# Side-chain recognition in a minibinder against a DOMON-like protein

The target is a DOMON-like domain-containing protein from Synechococcales.

Target sequence: MARHPVMVRQVCPLVPFSPDASPTLLASAEFVWEEHNTLELSFSLRPTQLGQQLPMLDFMDTAPGSSQGSGQRLDGLWEHTCFEAFFAQPNQDRYWELNVSPTGDWNLYRFESYRTDRVREQTPKPMIHWQSSKRDCRCTIVLSLDPWWTPVQLPELAISMVLKDSHNDLSYWALSHHGNEPDFHDRRAFLSA

Starting binder sequence: MLKTFKVNIKGKEYPLTLSLPSDAKVTLKVEDDEELGYYKVTAYWKDVLGEPRSAFQIFYKEN

This is the structural model for those sequences.
């Protein structure tokens, strides 16, 4: 039986945990679930008003993949600007966390339960493409889940980012926030795809 | 913000969860692909800048 080549496509606003964080910034993500458990993510930053420039953000002043020395699996990427996605099978405690930086560095972790038993998942490097200008920034990621994602199902998905500004302050952006502190691992913020 | 729509198709409910701007007005469209055995549910709205947006999800019919 031939399957639809794109199973789910959504464009999602990301909201800051702190209501006063960067009121002139719009953050959003698009995700696409395709055949063969392929996930495409596209993170977008742009100003709230046409013709305005983005606030000063710290992207480490490098384009992803420009030097060919970037693209390493690294821990701690969330201490700087970092694009994130979380995947879980319905009704299972196990989940994965994808981290991608504007420098092209990345990691994929598996957790057996909430913030517990973290290990690096064995997976091919995702395709990562970063674009940045004074008026918009975009990070596109293509990840195959097949080598390690079984059974073949659409996951529950959370999408988030950490943004570091020029004052070294971090802000936390997600589909939703449910506690007194930023917590991207909170299962209440996961979408059913 | 996350909103879940209970989409009723031929007496069965399908949950569609979307991440939407506050106050978004959402129009839903349902397409029935009998040959391939699924429903395609498409949502339409406008973002905070007034630009048109859409999202969809495929729901396979149970065998």
């Amino acid at each position: 039986m031939a399957r639809h080549p794109v199973m789910v496509r959504q464009v999602c606003p990301l909201v800051p945990f702190s209501p006063d964080a960067s009121p002139t910034l719009l953050a959003s993500a698009e995700f696409v679930w395709e055949e063969h458990n392929t996930l495409e993510l596209s993170f977008s930053l742009r100003p709230t008003q046409l013709g305005q420039q983005l606030p000063m953000l710290d992207f480490m002043d490098t384009a992803p993949g420009s030097s060919q020395g970037s693209g390493q699996r690294l821990d701690g990427l969330w201490e700087h600007t970092c694009f994130e996605a979380f995947f879980a099978q319905p009704n299972q405690d196990r989940y994965w966390e994808l981290n991608v930086s504007p420098t092209g560095d990345w990691n994929l972790y598996r957790f057996e339960s909430y913030r517990t038993d973290r290990v690096r998942e064995q997976t091919p490097k995702p395709m990562i493409h970063w674009q940045s200008s004074k008026r918009d920034c975009r990070c596109t990621i293509v990840l195959s889940l097949d080598p390690w994602w079984t059974p073949v199902q659409l996951p529950e998905l959370a999408i988030s980012m950490v943004l570091k500004d020029s004052h070294n302050d971090l802000s936390y952006w997600a589909l939703s926030h449910h506690g007194n502190e930023p917590d991207f691992h909170d299962r209440r913020a996961f979408l059913s795809a | 913000m996350l909103k879940t729509f209970k989409v009723n198709i031929k007496g069965k409910e399908y949950p569609l969860t979307l991440s939407l701007p506050s106050d978004a007005k959402v129009t839903l469209k349902v397409e029935d692909d009998e040959e391939l055995g699924y429903y395609k549910v498409t949502a339409y709205w406008k973002d905070v800048l007034g630009e048109p947006r859409s999202a969809f999800q495929i729901f396979y019919k149970e065998n």

All structures and effects on binding described here are computed predictions, not laboratory measurements.

## 1. F56->Q

For binding to the target, the binder edit F56->Q is predicted to be harmful. The comparison is with the template, the best design so far, which is initially the starting sequence. F56, in the binder's fifth strand, lies against target V6 and R9 and forms a backbone-to-backbone hydrogen bond with R9. With glutamine, no reliable bound arrangement emerges. Glutamine has the same backbone groups, so the likely cost is the loss of a broad nonpolar side chain. The template keeps F56.

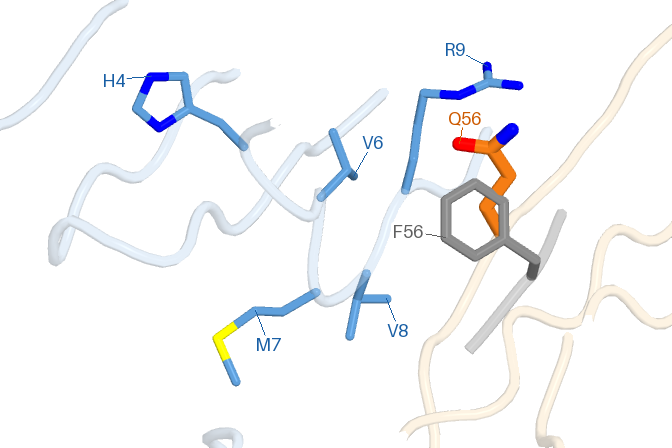
F56->Q, with the old side chain in gray, the new one in orange, and target H4, V6, M7, V8 and R9 in blue. In every panel, a dashed line is a polar contact in that particular model; the description keeps to bonds found in a majority of the models.

## 2. S19->F

S19->F is unfavorable for predicted binding. The small serine in the binder's second strand sits against target C12, whereas the phenylalanine variant cannot be placed on the target with confidence. An aromatic ring may need more room than this close approach allows. Serine stays.

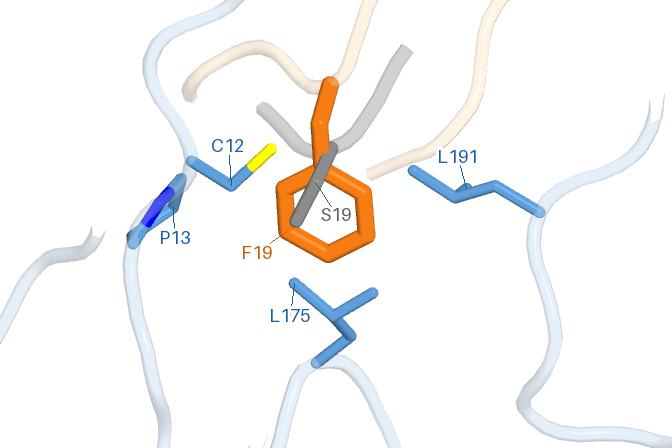
S19->F beside target C12, P13, L175 and L191.

## 3. F56->S

Here F56->S lowers predicted binding, and the binder's position becomes uncertain. Serine is short and polar, with little surface to replace the ring against target V6 and R9. Since the longer glutamine also falls short, length alone probably does not satisfy this site. The edit is dropped.

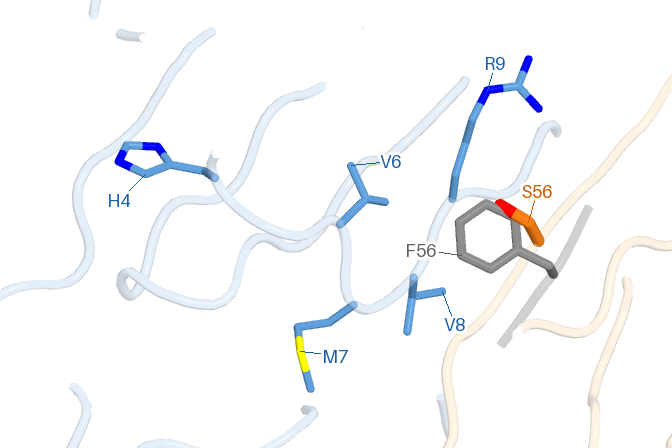
F56->S with target H4 and V6 through R9.

## 4. F56->M

When F56->M is applied, predicted binding should persist roughly unchanged. Methionine keeps the main-chain hydrogen bond with target R9 but rests on target M7 in place of V6 and R9. Nearby, the backbone of binder S54 loses its hydrogen bond to target R9. A long, flexible, nonpolar side chain appears able to find alternative packing, which glutamine and serine may lack. With no clear gain, the template retains phenylalanine.

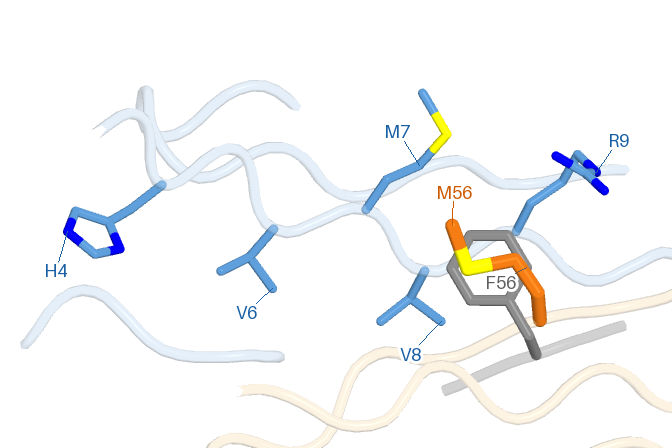
F56->M alongside target V6, M7 and R9.

## 5. F56->A + I58->L

The F56->A + I58->L variant's engagement with the target is expected to fade sharply. In the template, binder F56 covers target V6 and R9, while binder I58 touches target M7 and pairs with its backbone. The variant has no dependable pose. Alanine removes the ring and leucine shifts a side-chain branch, plausibly loosening the same strand in both places, although their shares of the loss cannot be separated. Neither edit is kept.

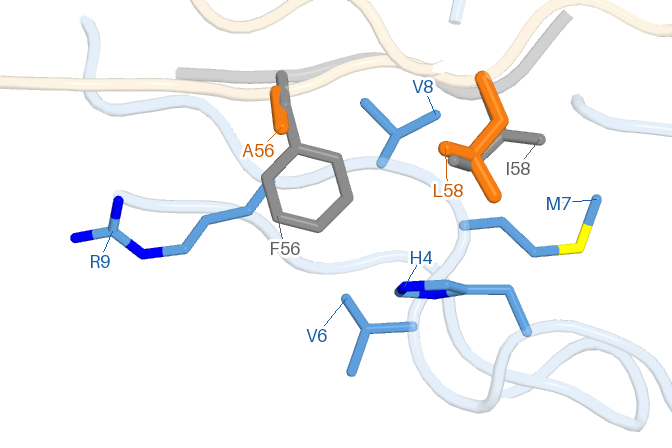
F56->A + I58->L laid onto the template's pose, with target H4 and V6 through R9.

## 6. L18->S

For modelled binding, L18->S is harmful. Binder L18, in the second strand, leans on target Q10, and the serine variant yields no trustworthy complex. Although glutamine ends in a polar amide, its methylene groups offer a surface for nonpolar packing, and serine may be too short to reach it. Leucine remains.

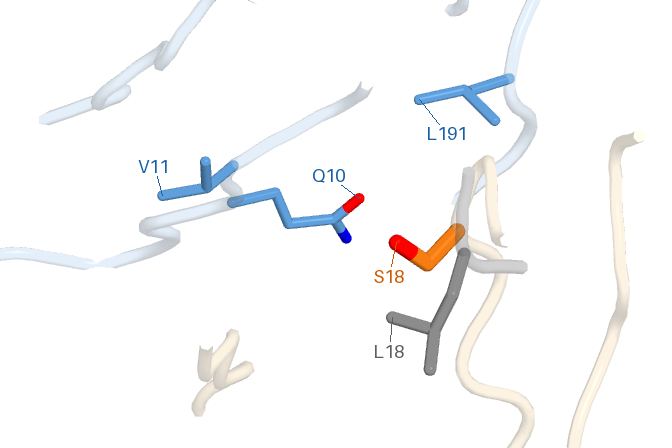
L18->S near target Q10, V11 and L191.

## 7. A55->S

A55->S is strongly favorable for predicted binding. Alanine in the binder's fifth strand simply touches target Q10. Serine preserves that contact and adds a hydrogen bond to the backbone of target V11, while binder Y60 gains contact with target R3.

The hydroxyl probably helps by satisfying a main-chain polar group at little cost in space. Serine is an addition here, whereas at binder positions 18 and 56 it strips away a large side chain. This variant becomes the template.

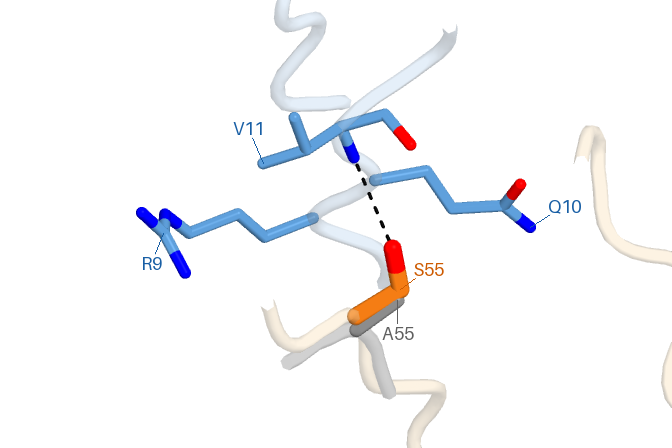
A55->S with target R9, Q10 and V11.

## 8. L49->N + F56->V

Here L49->N + F56->V greatly lowers computed binding. Binder L49 normally reaches from a loop to target L26 and T48, and binder F56 meets target V6 and R9. After the edits, no convincing placement remains. Asparagine makes the loop contact polar, and valine, though nonpolar and well suited to strands, lacks the reach of phenylalanine or methionine. Either or both could be responsible, and the template stands.

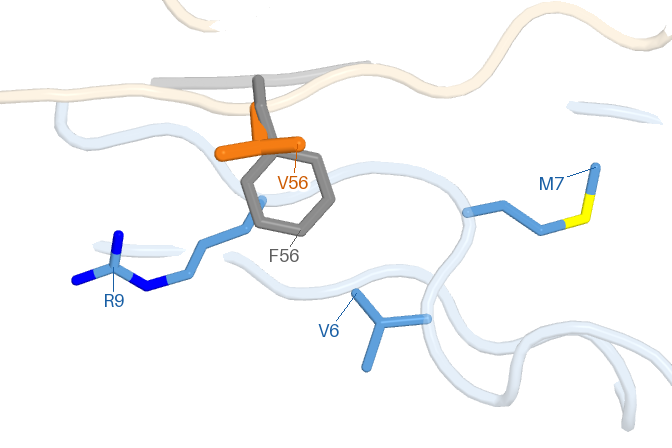
F56->V, with the variant laid onto the template's pose beside target V6, M7 and R9.

## 9. L2->E + F56->K

When L2->E + F56->K is applied, contact with the target is predicted to weaken severely. In the current template, L2 of the binder's first strand nestles against target L175, A189 and L191, and binder F56 still meets target V6 and R9. The variant's bound geometry is unresolved. Glutamate would bring a charge into a nonpolar patch, and lysine would put a positive charge near an arginine. Both are plausible penalties, but neither is tested alone. Both edits are discarded.

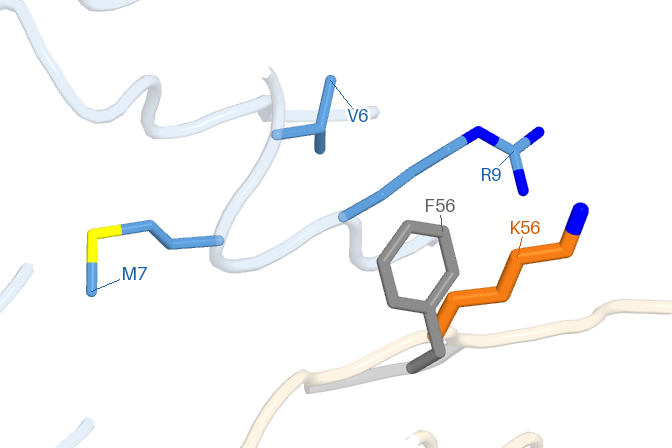
F56->K, with the variant superimposed on the template's pose near target V6, M7 and R9.

## 10. L36->N

The L36->N variant's predicted engagement with the target remains about steady. Neither leucine nor asparagine holds a consistent target contact from this binder loop, which may explain why the change in polarity matters so little. The template keeps leucine.

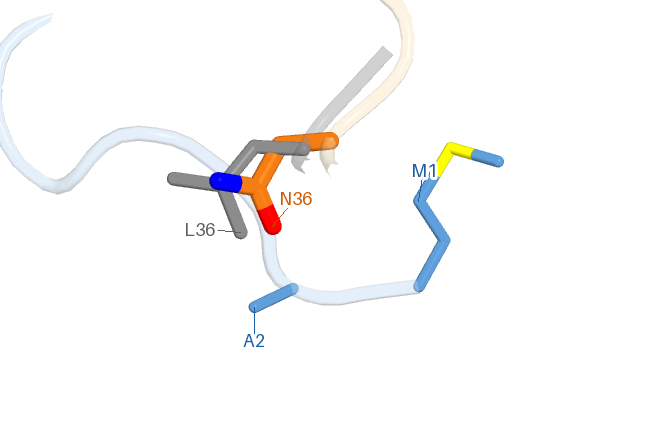
L36->N with target M1 and A2.

## 11. T17->N

For binding to the target, T17->N is predicted to be beneficial. Binder T17, in the second strand, touches target L191 and hydrogen-bonds through its own backbone to target Q10. Asparagine keeps the Q10 bond, moves its packing to target S192, and forms a hydrogen bond with that residue's backbone. Its amide extends farther than threonine's hydroxyl, which may let it secure the target's C-terminal tail. N17 joins S55 in the template.

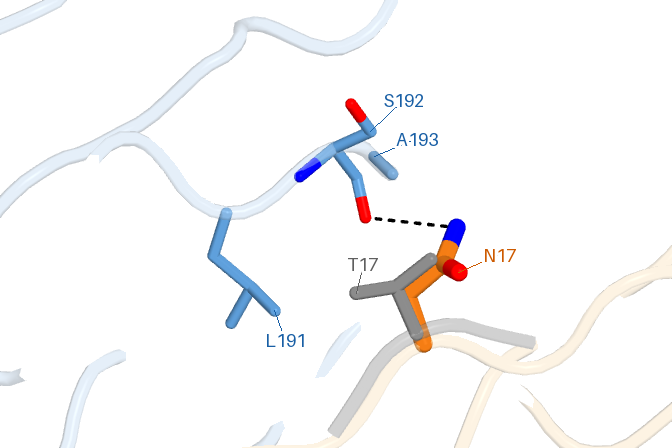
T17->N beside target L191, S192 and A193.

## 12. Y60->R

Y60->R is approximately neutral for predicted binding. Tyrosine in the binder's fifth strand lies against target R3 and M7 and hydrogen-bonds to the backbone of target H4. Arginine exchanges these contacts for a salt bridge with target E35, and binder I58 loses touch with target H4. The ion pair seems only to repay what is given up, so Y60 stays.

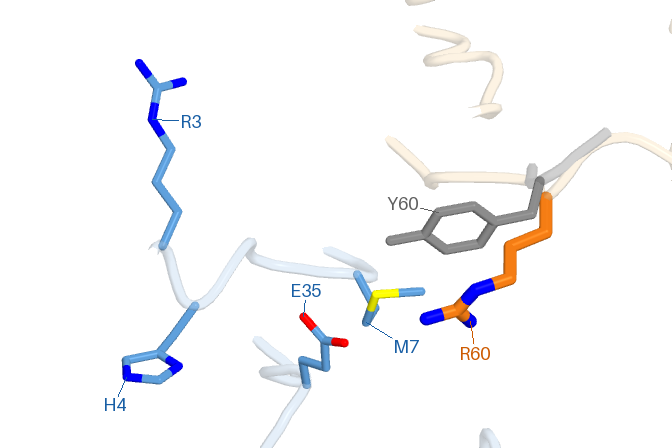
Y60->R among target R3, H4, M7 and E35.

## 13. L49->D

Here L49->D lowers predicted binding by a large margin. Leucine seats the binder loop on target L26 and T48, while aspartate leaves the complex without a credible arrangement. A short carboxylate is costly to remove from water and probably cannot replace this nonpolar packing. As a lone edit, it shows that position 49 is sensitive in its own right. The template retains L49.

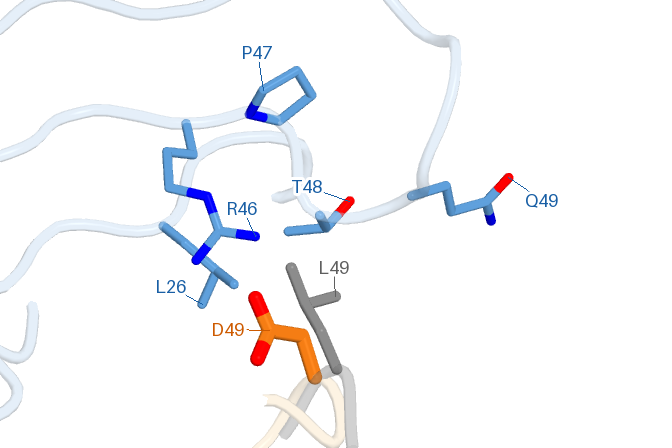
L49->D laid onto the template's pose, with target L26, R46, P47, T48 and Q49.

## 14. L36->N + Q57->K

When L36->N + Q57->K is applied, modelled contact with the target should strengthen. Binder L36 only grazes target M1 and A2 in this template, whereas asparagine settles against A2 and hydrogen-bonds to its backbone. In the fifth strand, lysine preserves glutamine's contact with target V8 and adds a hydrogen bond to the backbone of target A193. Elsewhere, the backbone of binder S19 gains a hydrogen bond to target Q10, and binder Y60 parts from target M7.

Lysine's long reach and terminal amine plausibly suit the end of the target chain. The neutral result of variant 10 points toward K57, but that variant uses an earlier template and lacks the new N36 contacts, so the credit stays with the pair. Both edits enter the template.

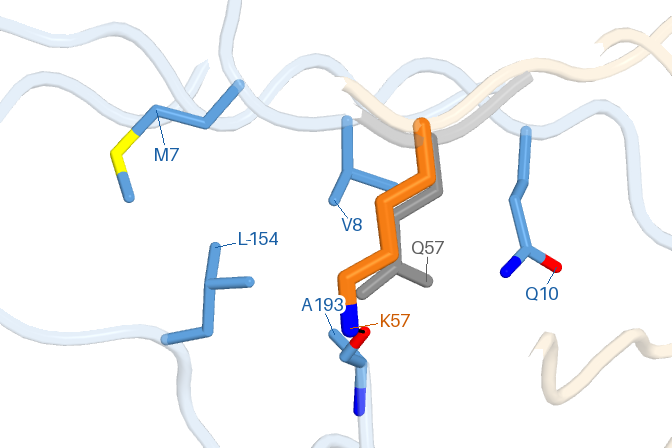
Q57->K with target M7, V8, Q10, L154 and A193.

## 15. L20->W

The L20->W variant's engagement with the target is predicted to fade. At this position in the binder's second strand, both leucine and tryptophan merely brush target P13. Binder S54 gains a hydrogen bond to target R9 and binder Y60 returns to target M7, while binder N36 loses its packing against target A2. These mixed changes do not explain the decline. Leucine is retained.

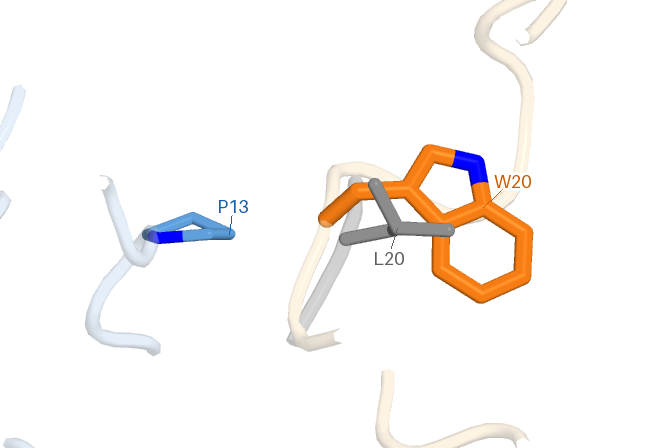
L20->W near target P13.

## 16. L2->Y + L49->M

For predicted binding, L2->Y + L49->M is essentially inconsequential. Tyrosine at binder position 2 keeps leucine's contacts with target L175 and L191, extends to target S176 and A189, and hydrogen-bonds to the A189 backbone. Methionine in the binder loop still covers target L26 and T48 and also reaches target Q49. Binder N17, however, no longer rests against target S192. Both replacements preserve substantial nonpolar surface, which may explain why the pair is tolerated, but the wider contact brings no clear advantage. The template is unchanged.

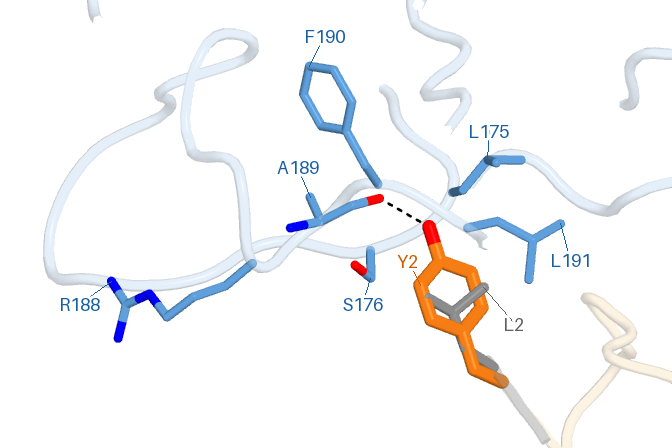
L2->Y beside target L175, S176, A189 and L191.

## What the target wants from a binder

The best design overall is variant 14, which carries T17->N + L36->N + A55->S + Q57->K. It is predicted to bind far better than the starting design, and its interface is modelled with confidence.

Final binder sequence: MLKTFKVNIKGKEYPLNLSLPSDAKVTLKVEDDEENGYYKVTAYWKDVLGEPRSSFKIFYKEN

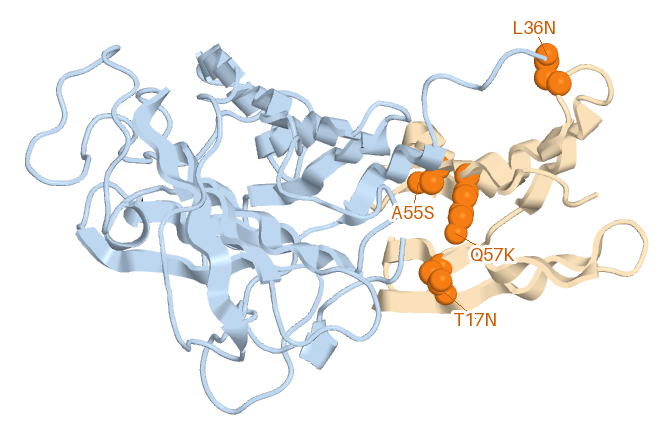
The whole final complex, with the target in pale blue, the binder in pale orange, and side chains that differ from the start as orange spheres.

The predictions favor a binder strand that pairs with the target's N-terminal strand, with the backbones of binder F56 and I58 bonded to target R9 and M7. Position 56 appears to need a large nonpolar side chain, either phenylalanine or methionine. Further packing comes from binder L49 on target L26 and T48, binder L18 on target Q10, and binder L2 on target L175 and L191. Tyrosine at 2 and methionine at 49 are tolerated together.

Around this packing, the predictions favor polar side chains that reach the target's backbone. Binder S55, bonded to target V11, gives the largest gain, and binder N17 helps at target S192. Binder N36 and K57, favored as a pair, reach target A2 and A193.

The predictions argue against glutamine or serine at binder position 56, aspartate at 49, serine at 18, phenylalanine at 19 and tryptophan at 20. Alanine, valine and lysine at 56 are also suspect, though each appears only alongside another edit. Overall, they favor keeping the nonpolar anchors and adding hydrogen bonds where the target's main chain is within reach.